# Mutating a nanobody against a Vibrio DUF6795 protein

The target was a DUF6795 domain-containing protein from Vibrio.

Target sequence: MNKEDFYEYTPHISGKIFNHKNPIANQEIVFGINSEKVNKEIICKTDNNGSFSFNSIFVERDKETEVIFSEKRVSLYIITEYEGKRAILWNSTLSGFEVTDFERNNLGSLRCDLDSPITSFSFRNENANSAPIYVYSQCSLFGYFESEAIGE

Starting nanobody (VHH), numbered sequentially rather than by an antibody scheme: QVQLQESGGGLVAAGGSLRLSCAASGNLKHIGTLGWYRQAPGKERELVASISLFGFTKYADSVKGRFTISRDNAKNTVYLAMASLKPEDTAVYYCAARRIRTITDLFDPPDDFDYWGQGTQVTVSS

Structure prediction before any mutation:
């Protein structure tokens, strides 16, 4: 794929879901994306090992009318419902020109125990003058500088 | 502390349209549901519309089909597009914000709100 013809809106997503370390097979996972150009939900089911994945989403650049430094603005969520309870694997709103390292690294290897509390993870913004990027998740994430459990 | 600032109110003829905006600022960590309430003189404040962090919406029956709530999470702004306005829509419209307390709050807009704006007047003339 020619990267100059497309914006990568989301990275490849993959992970595993558990209940007390027992993999959850055949579980519907919903991936939702909201942006100016893409608004949809994509559904998959976990395999026998509790694993799931979603392909990267690329949005074609309009070469004739494109603003050269226009940032993408993408909200995304990855959720499921297990035993009557809704669960959050990832929720974020991000802007910028590229998928960040923390997005790629975490979304490519989610490990989620659905009995865990929802946690707010704070990631440093590449622009030091910008507020932290907050991710809400029941998964084990890494590369954050602060976290706080929610929903007690 | 969270601050909410409404704008876009005013005087409009019946059948007309307005778009309200509300910008949120301050400590927005754990802010989930955003909403609009209204209060006419001598009446109780009522929910007009709300929208969860994931975009799930709730509308009062009296405005369903005429009003649309939307949000821009990157700008921390919620909007209320009002069409086919009627004199009974005349009220002070308040922006409201609700903290995330449980996982359910992210999916189903709750009815209890923590922070309120100062309000913006909408007047619909006959």
């Amino acid at each position: 794929m020619n990267k100059e013809d497309f914006y990568e809106y989301t990275p490849h997503i993959s992970g595993k879901i558990f209940n007390h370390k027992n993999p959850i097979a055949n579980q519907e996972i919903v991936f939702g994306i909201n942006s100016e150009k893409v608004n949809k939900e994509i559904i998959c089911k976990t395999d026998n090992n509790g694993s799931f994945s979603f392909n990267s989403i690329f949005v074609e650049r309009d070469k004739e009318t494109e603003v050269i430094f226009s940032e993408k603005r993408v909200s995304l969520y990855i959720i499921t419902e297990y035993e009557g309870k809704r669960a959050i694997l990832w929720n974020s709103t991000l802007s910028g020109f590229e998928v960040t390292d923390f997005e790629r690294n975490n979304l490519g290897s989610l490990r989620c125990d659905l009995d865990s509390p929802i946690t707010s993870f704070s990631f440093r913004n590449e622009n030091a003058n910008s507020a932290p990027i907050y991710v809400y998740s029941q998964c084990s994430l890494f590369g954050y500088f602060e976290s706080e459990a929610i929903g007690e | 502390q969270v601050q909410l600032q409404e704008s876009g109110g005013g005087l409009v003829a019946a059948g007309g349209s307005l778009r309200l905006s509300c910008a949120a600022s301050g400590n927005l960590k754990h802010i989930g549901t955003l909403g609009w309430y209204r209060q006419a003189p001598g009446k109780e404040r009522e929910l007009v519309a709300s929208i969860s962090l994931f975009g799930f919406t709730k509308y009062a029956d009296s405005v369903k089909g005429r009003f649309t709530i939307s949000r821009d999470n990157a700008k921390n702004t919620v909007y209320l597009a009002m069409a086919s306005l009627k004199p009974e829509d005349t009220a002070v419209y308040y922006c409201a914000a609700r903290r995330i307390r449980t996982i359910t709050d992210l999916f189903d807009p709750p009815d209890d709100f923590d922070y309120w704006g100062q309000g913006t007047q909408v007047t619909v003339s006959s």

All structures and effects on binding were computed, not measured, and reflect how a structure prediction model judged each interface.

## The three CDRs on the target's strands

Trial 1, His30→Thr/Phe54→Val/Ile103→Met/Leu106→Met, came out level in the prediction with the starting design, which remained the reference. Thr30 kept target Ile150 but lost Glu148 and a backbone hydrogen bond to Tyr136, while Val54 gave up target Ile79 and Ile88. Met103 added target Ala87 and Gln138, and Met106 traded Ile88 for Ile118 and Tyr136. Binder Lys29 also gained polar contacts with target Ser120 and Glu146, so gains and losses may have cancelled.

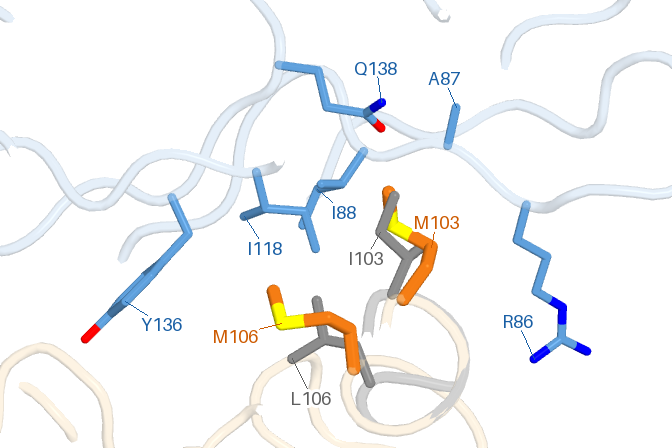
Ile103→Met/Leu106→Met near target Arg86, Ile88, Ile118 and Tyr136, with old side chains gray, new ones orange and target residues blue. Throughout, dashed lines are the polar contacts of just the one model drawn; the text follows the consensus of the predictions, so the two can differ.

Trial 2, His30→Asn/Phe54→Val/Ile100→Asp/Phe107→Trp, gave a large predicted loss, and the nanobody could not be placed reliably. In the reference, Ile100 lay against target Tyr136 and Ile150, and Phe107 against target Ile79, Arg86 and Ile88. A carboxylate on the first, nonpolar patch or a larger ring on the second could have been responsible.

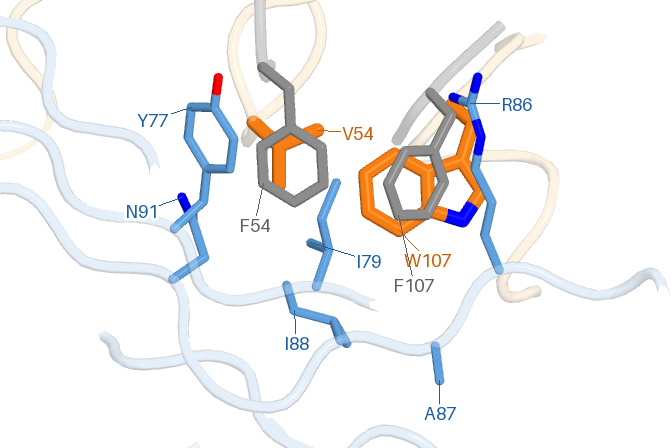
Phe54→Val/Phe107→Trp near target Tyr77, Ile79, Arg86 and Ile88.

In trial 3, His30→Tyr/Phe54→Trp/Arg101→Gln/Ile103→Tyr fell far behind in the prediction, with no dependable pose. Arg101 had only grazed the target's C-terminal end, but the other three positions had all been packed against the target, Ile103 on Arg86, Ile88 and Ile118. Enlarging all three at once may have crowded the interface.

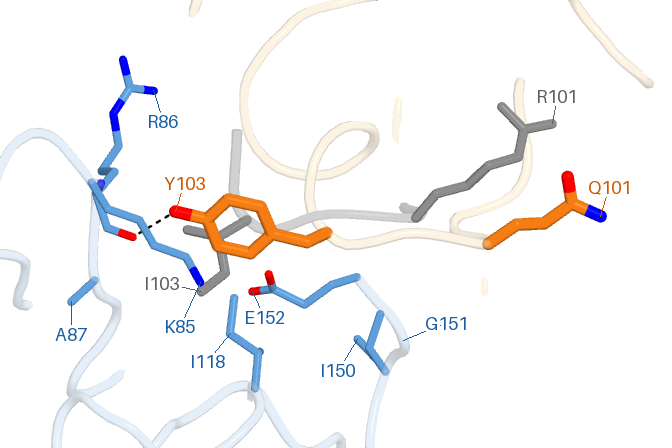
Ile103→Tyr/Arg101→Gln near target Arg86, Ile118, Ile150 and Glu152.

## CDR1 and the target's C-terminal segment

Trial 4, His30→Phe/Gly55→Asn, produced a predicted gain and became the reference. Phe30 lost the backbone hydrogen bond to target Tyr136 but kept Glu148 and Ile150 and added Ser120. Binder Lys29 gained a salt bridge to target Glu146, and Asn55 brushed target Asn34, where glycine had made no steady contact. A nonpolar ring plausibly suited Ile150 and the aliphatic stem of Glu148 better than histidine did, although neither mutation was tested alone.

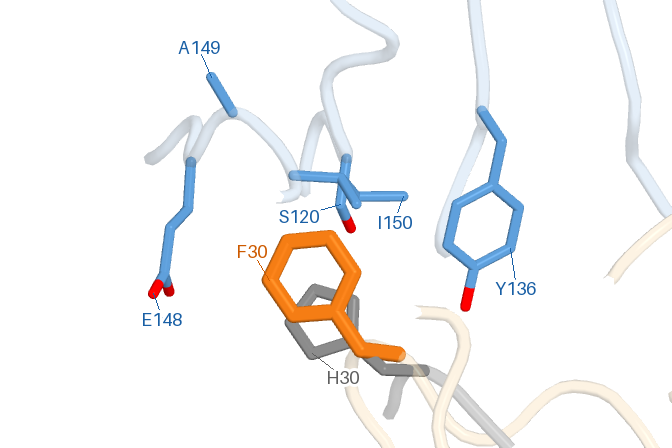
His30→Phe among target Ser120, Tyr136, Glu148 and Ile150.

Trial 5, Lys29→Val/Ile103→Val/Leu106→Pro/Phe107→Leu, was expected to reduce affinity sharply. No trustworthy complex emerged. Valine could not replace the salt bridges from Lys29 to target Glu146 and Glu148, and the CDR3 mutations shrank three side chains that had covered target Ile79, Arg86, Ile88 and Ile118. Proline may also have distorted the loop.

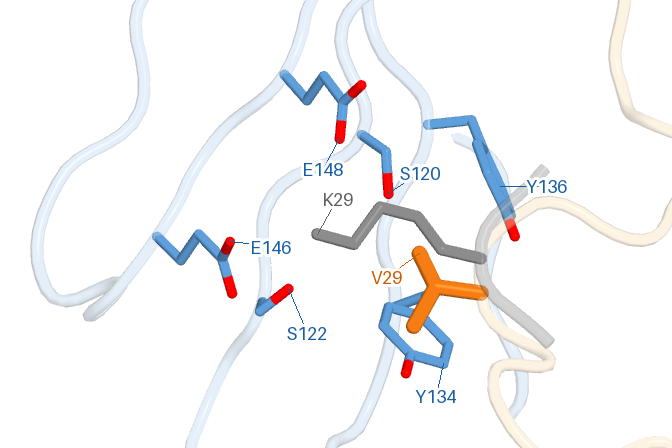
Lys29→Val, overlaid on the reference pose, near target Tyr134, Glu146 and Glu148.

Trial 6 combined Phe30→Ile/Leu53→Phe/Leu106→Trp/Phe107→Leu and came out far behind in the prediction, its binding position unresolved. It removed the rings resting on target Ile150 and Ile79, while adding bulk where leucines had met target Tyr136 and Ile88. Lost packing and crowding were both possible causes.

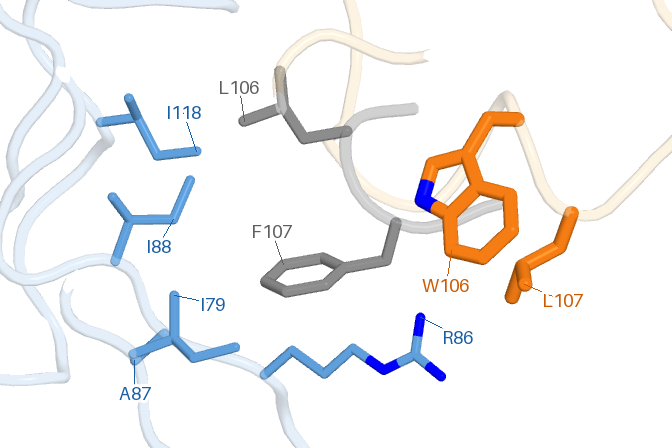
Leu106→Trp/Phe107→Leu, overlaid on the reference pose, near target Ile79, Arg86, Ile88 and Ile118.

Trial 7, Phe30→Asn/Leu53→Phe/Ile103→Val/Leu106→Pro, brought a large predicted loss and no reliable pose, even with binder Phe107 intact. A small polar amide was probably a poor substitute for the ring on target Ser120, Glu148 and Ile150. Proline in place of the leucine on target Ile88 was another candidate.

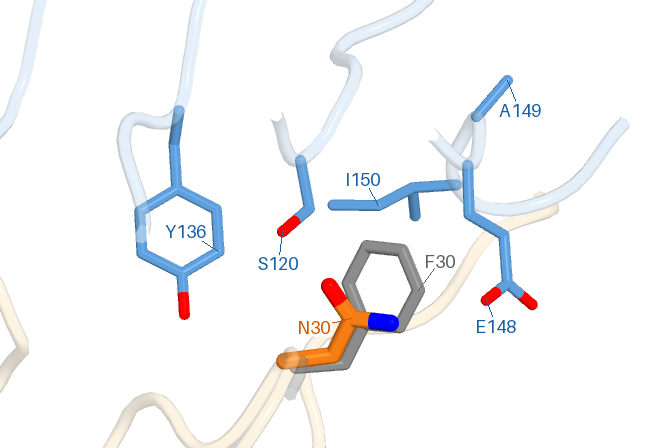
Phe30→Asn, overlaid on the reference pose, near target Ser120, Glu148 and Ile150.

## CDR3, CDR1 and the target's isoleucines

Trial 8 made the single mutation Phe107→Ile, and predicted binding dropped steeply. The phenyl ring had spanned target Ile79, Arg86 and Ile88, and without it the model could not settle on a complex. Since isoleucine is also hydrophobic, the site appeared to need the ring's reach or flat shape, which can lie along both aliphatic side chains and arginine.

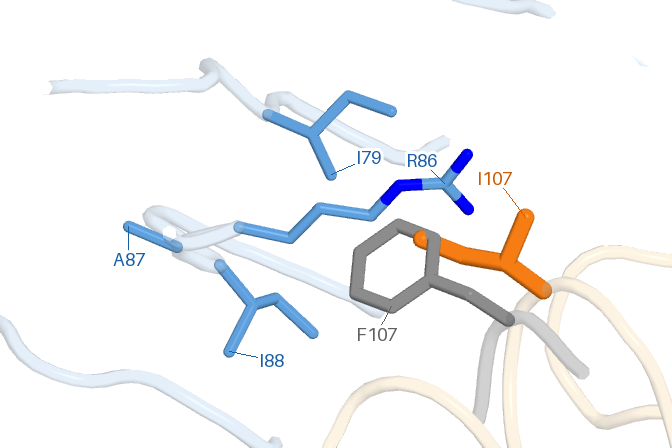
Phe107→Ile beside target Ile79, Arg86 and Ile88.

Trial 9, Ile31→Leu/Thr102→Trp, came out behind in the prediction. Position 31 lost its faint contact with target Tyr136, and Trp102 only skimmed target Ile150, as threonine had. The large ring added no real packing, but these small differences did not explain the loss.

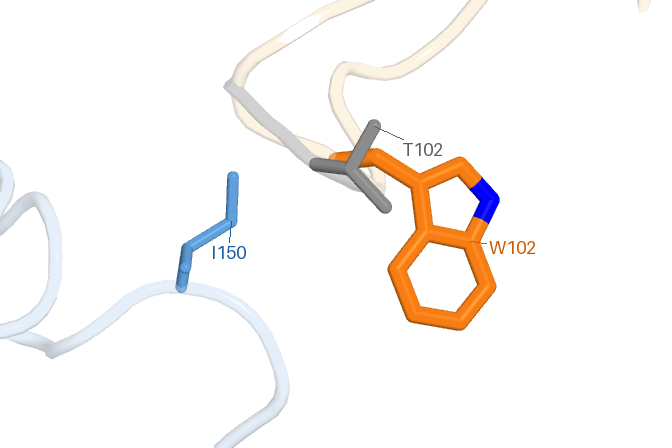
Thr102→Trp beside target Ile150.

For trial 10, Phe30→Tyr/Phe107→Leu, the prediction was a large loss with no credible placement. Leucine removed the ring from target Ile79, Arg86 and Ile88, which, judging by trial 8, may have been enough. The effect of adding a hydroxyl near target Ser120 and Glu148 could not be separated out.

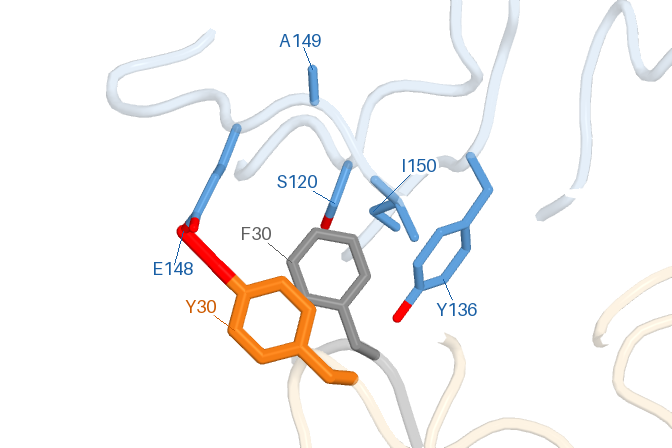
Phe30→Tyr near target Ser120, Tyr136, Glu148 and Ile150.

Trial 11, Phe30→Asp/Arg98→Lys/Ile103→Leu/Thr104→Leu, was expected to reduce affinity greatly and left the pose uncertain. Binder Arg98 and Thr104 had made no lasting target contact, while Ile103 had rested on target Arg86 and Ile118. The likeliest cause was Asp30, which put a negative charge where a ring had packed on target Glu148.

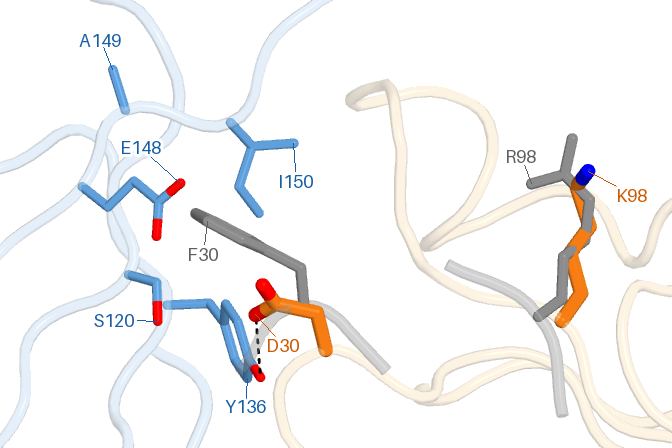
Phe30→Asp/Arg98→Lys with target Ser120, Tyr136, Glu148 and Ile150.

Trial 12 made the single mutation Leu106→Trp, which came out ahead in the prediction and was carried into the reference. Leucine had packed only on target Ile88. Tryptophan kept that contact, reached target Ile118, Tyr136 and Ile150, and formed a hydrogen bond to Asn91. Binder Ile103 gained target Ile88, while binder Leu53 lost Tyr136. The indole, a broad nonpolar ring with a hydrogen-bond donor, seemed well matched to this mostly hydrophobic patch. Its presence in trial 6 showed that a useful mutation can be masked by its companions.

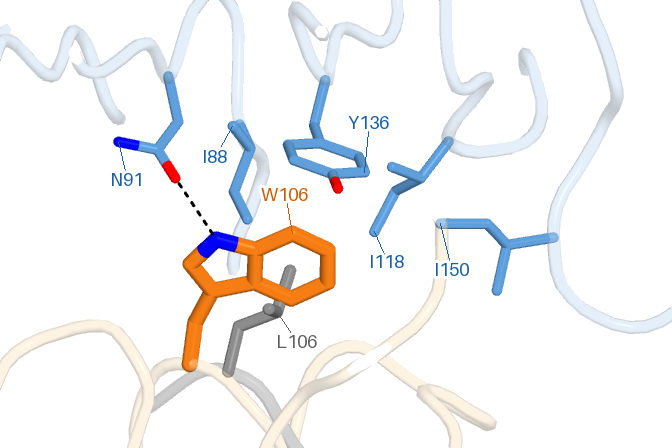
Leu106→Trp among target Ile88, Asn91, Ile118, Tyr136 and Ile150.

## The loops around target Tyr134, Tyr136 and Tyr77

Trial 13, Lys29→Thr/Ile31→Leu/Phe56→Ile/Ile103→Met, was expected to enhance affinity and became the reference. Thr29 kept only target Tyr134, giving up Ser120, the salt bridges to Glu146 and Glu148, and a backbone hydrogen bond to Tyr136. The pose shifted: binder Phe30 now made a backbone bond to Tyr136 and reached target Thr119, and binder Leu28 settled on Tyr134.

Met103 held target Ile88 and Ile118 but left Arg86, Leu31 grazed target Tyr136, and Ile56 made no steady contact. Binder Phe54, Ala74 and Ile100 lost target Ile79, Arg73 and Tyr136, respectively. A better seating of CDR1 may have outweighed these losses, though no single mutation could be credited.

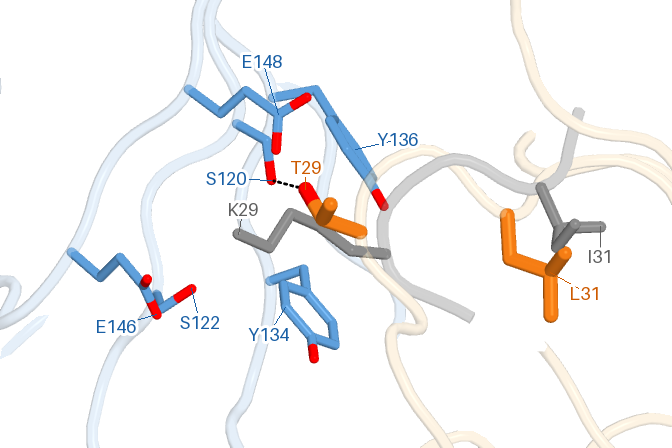
Lys29→Thr/Ile31→Leu near target Tyr134, Tyr136, Glu146 and Glu148.

Trial 14, Phe30→Tyr/Phe54→Trp/Arg101→Phe/Thr102→Gly, led to a large predicted loss, with no well-defined complex. Phe30 had been surrounded by target Thr119, Ser120, Tyr136 and Glu148 to Ile150, and Phe54 had sat on target Tyr77 and Asn91, so either site may have lacked room for more bulk. Binder residues 101 and 102 had hardly touched target Ile150, but glycine could have loosened CDR3.

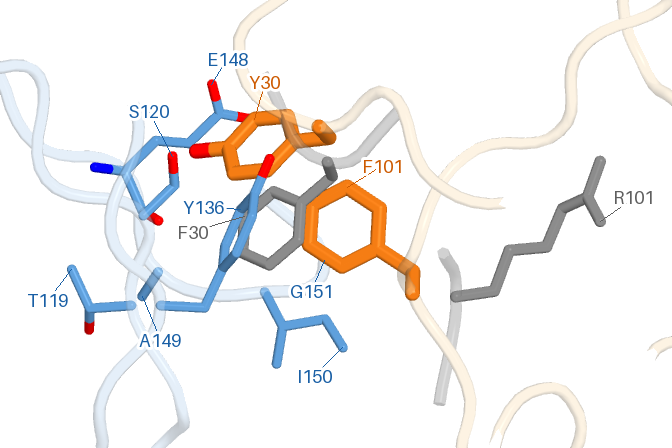
Phe30→Tyr/Arg101→Phe, overlaid on the reference pose, near target Thr119, Tyr136 and Ile150.

With Thr29→Arg/Phe54→Leu/Thr102→Ile/Phe107→Gln, trial 15 finished far behind in the prediction and could not be positioned with confidence. Leucine replaced the ring on target Tyr77 and Asn91, and polar glutamine replaced the one on target Ile79, Arg86 and Ile88. Trial 8 pointed to position 107 as a likely cause, without clearing the others.

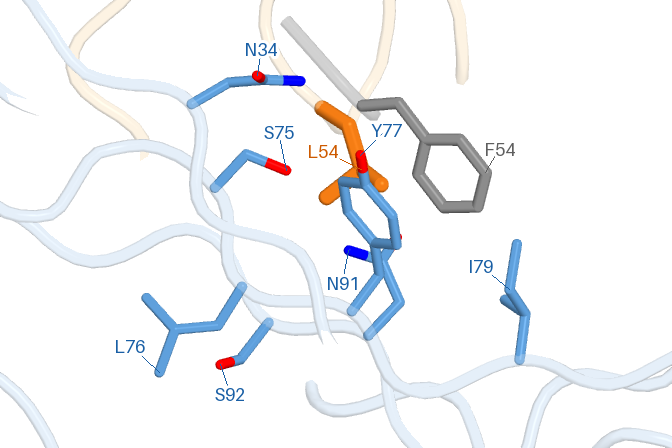
Phe54→Leu, overlaid on the reference pose, near target Asn34, Tyr77 and Asn91.

Trial 16 made the single mutation Phe30→Asp and gave a large predicted loss. The ring's packing and the backbone hydrogen bond gave way to a glancing contact with target Tyr136. As the pose shifted, binder Leu28 left target Tyr134 and binder Leu53 left Ser75 and Tyr136, although Phe54 picked up target Ile79 and Ile88. Aspartate was probably too small and polar for the site, and target Glu148 may have repelled it.

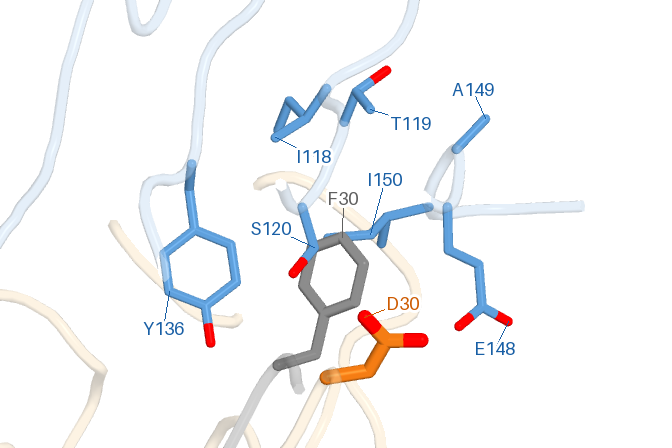
Phe30→Asp among target Thr119, Ser120, Tyr136, Glu148 and Ile150.

Trial 17, Phe30→Gly/Thr102→Asp, was expected to reduce affinity severely. Gly30 kept the backbone hydrogen bond to target Tyr136 but none of the packing, and Asp102 just reached target Glu152. The pose shifted, and binder Leu28 and Leu53 lost the same contacts as in trial 16. A new hydrogen bond from Thr29 to target Tyr134 and packing of Ile100 on target Tyr136 and Ile150 did not compensate. The backbone bond seemed insufficient without a side chain, though Asp102 may have shared the blame.

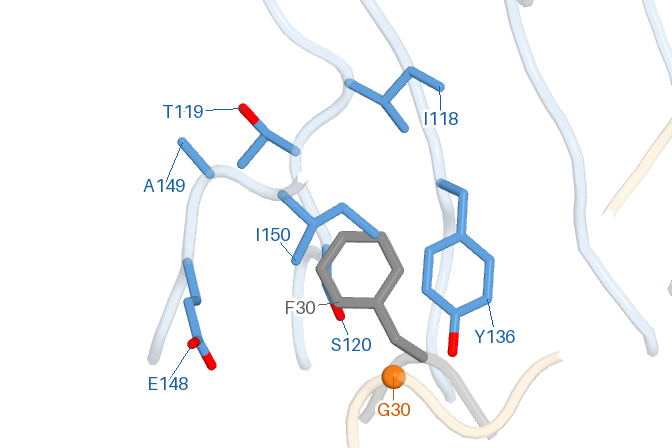
Phe30→Gly among target Thr119, Ser120, Tyr136, Glu148 and Ile150.

## The whole interface

The best design came from trial 13 and stood far ahead of the start in the prediction. It carried Lys29→Thr/His30→Phe/Ile31→Leu/Gly55→Asn/Phe56→Ile/Ile103→Met/Leu106→Trp, and its interface was modelled with confidence.

Final sequence: QVQLQESGGGLVAAGGSLRLSCAASGNLTFLGTLGWYRQAPGKERELVASISLFNITKYADSVKGRFTISRDNAKNTVYLAMASLKPEDTAVYYCAARRIRTMTDWFDPPDDFDYWGQGTQVTVSS

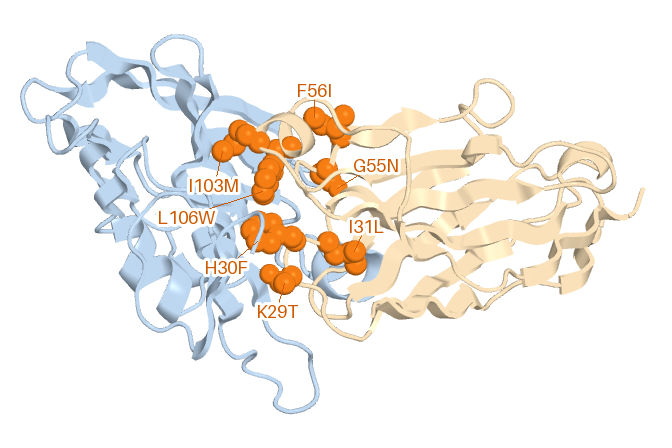
The final complex, with the target pale blue, the binder pale orange and side chains that differ from the start as orange spheres.

The predictions favored a binder with three aromatic anchors. Phe30 filled the site formed by target Thr119, Ser120, Tyr136, Glu148, Ala149 and Ile150. Trp106 bridged target Ile88, Ile118 and Tyr136 and hydrogen-bonded to Asn91. Phe107 covered target Ile79, Arg86 and Ile88.

Around these, binder Leu28 and Thr29 lay on target Tyr134, and a nonpolar Ile or Met at 103 met target Ile88 and Ile118. In CDR2, Leu53 and Phe54 made backbone hydrogen bonds to target Ser75 and Asn34, with Phe54 packed on Tyr77 and Asn91, and Asn55 on Asn34 and Val74. Framework Asp72 and Asn73 hydrogen-bonded to target Ser95 and Thr93. The salt bridges from Lys29 were dispensable in this pose.

The clearest things to avoid, each predicted in isolation, were aspartate at 30 and isoleucine at 107, and every variant that replaced Phe107 fell far behind. Tyrosine at 30, phenylalanine at 53, tryptophan at 54 and proline at 106 appeared only in losing combinations, so the predictions argued against them less firmly.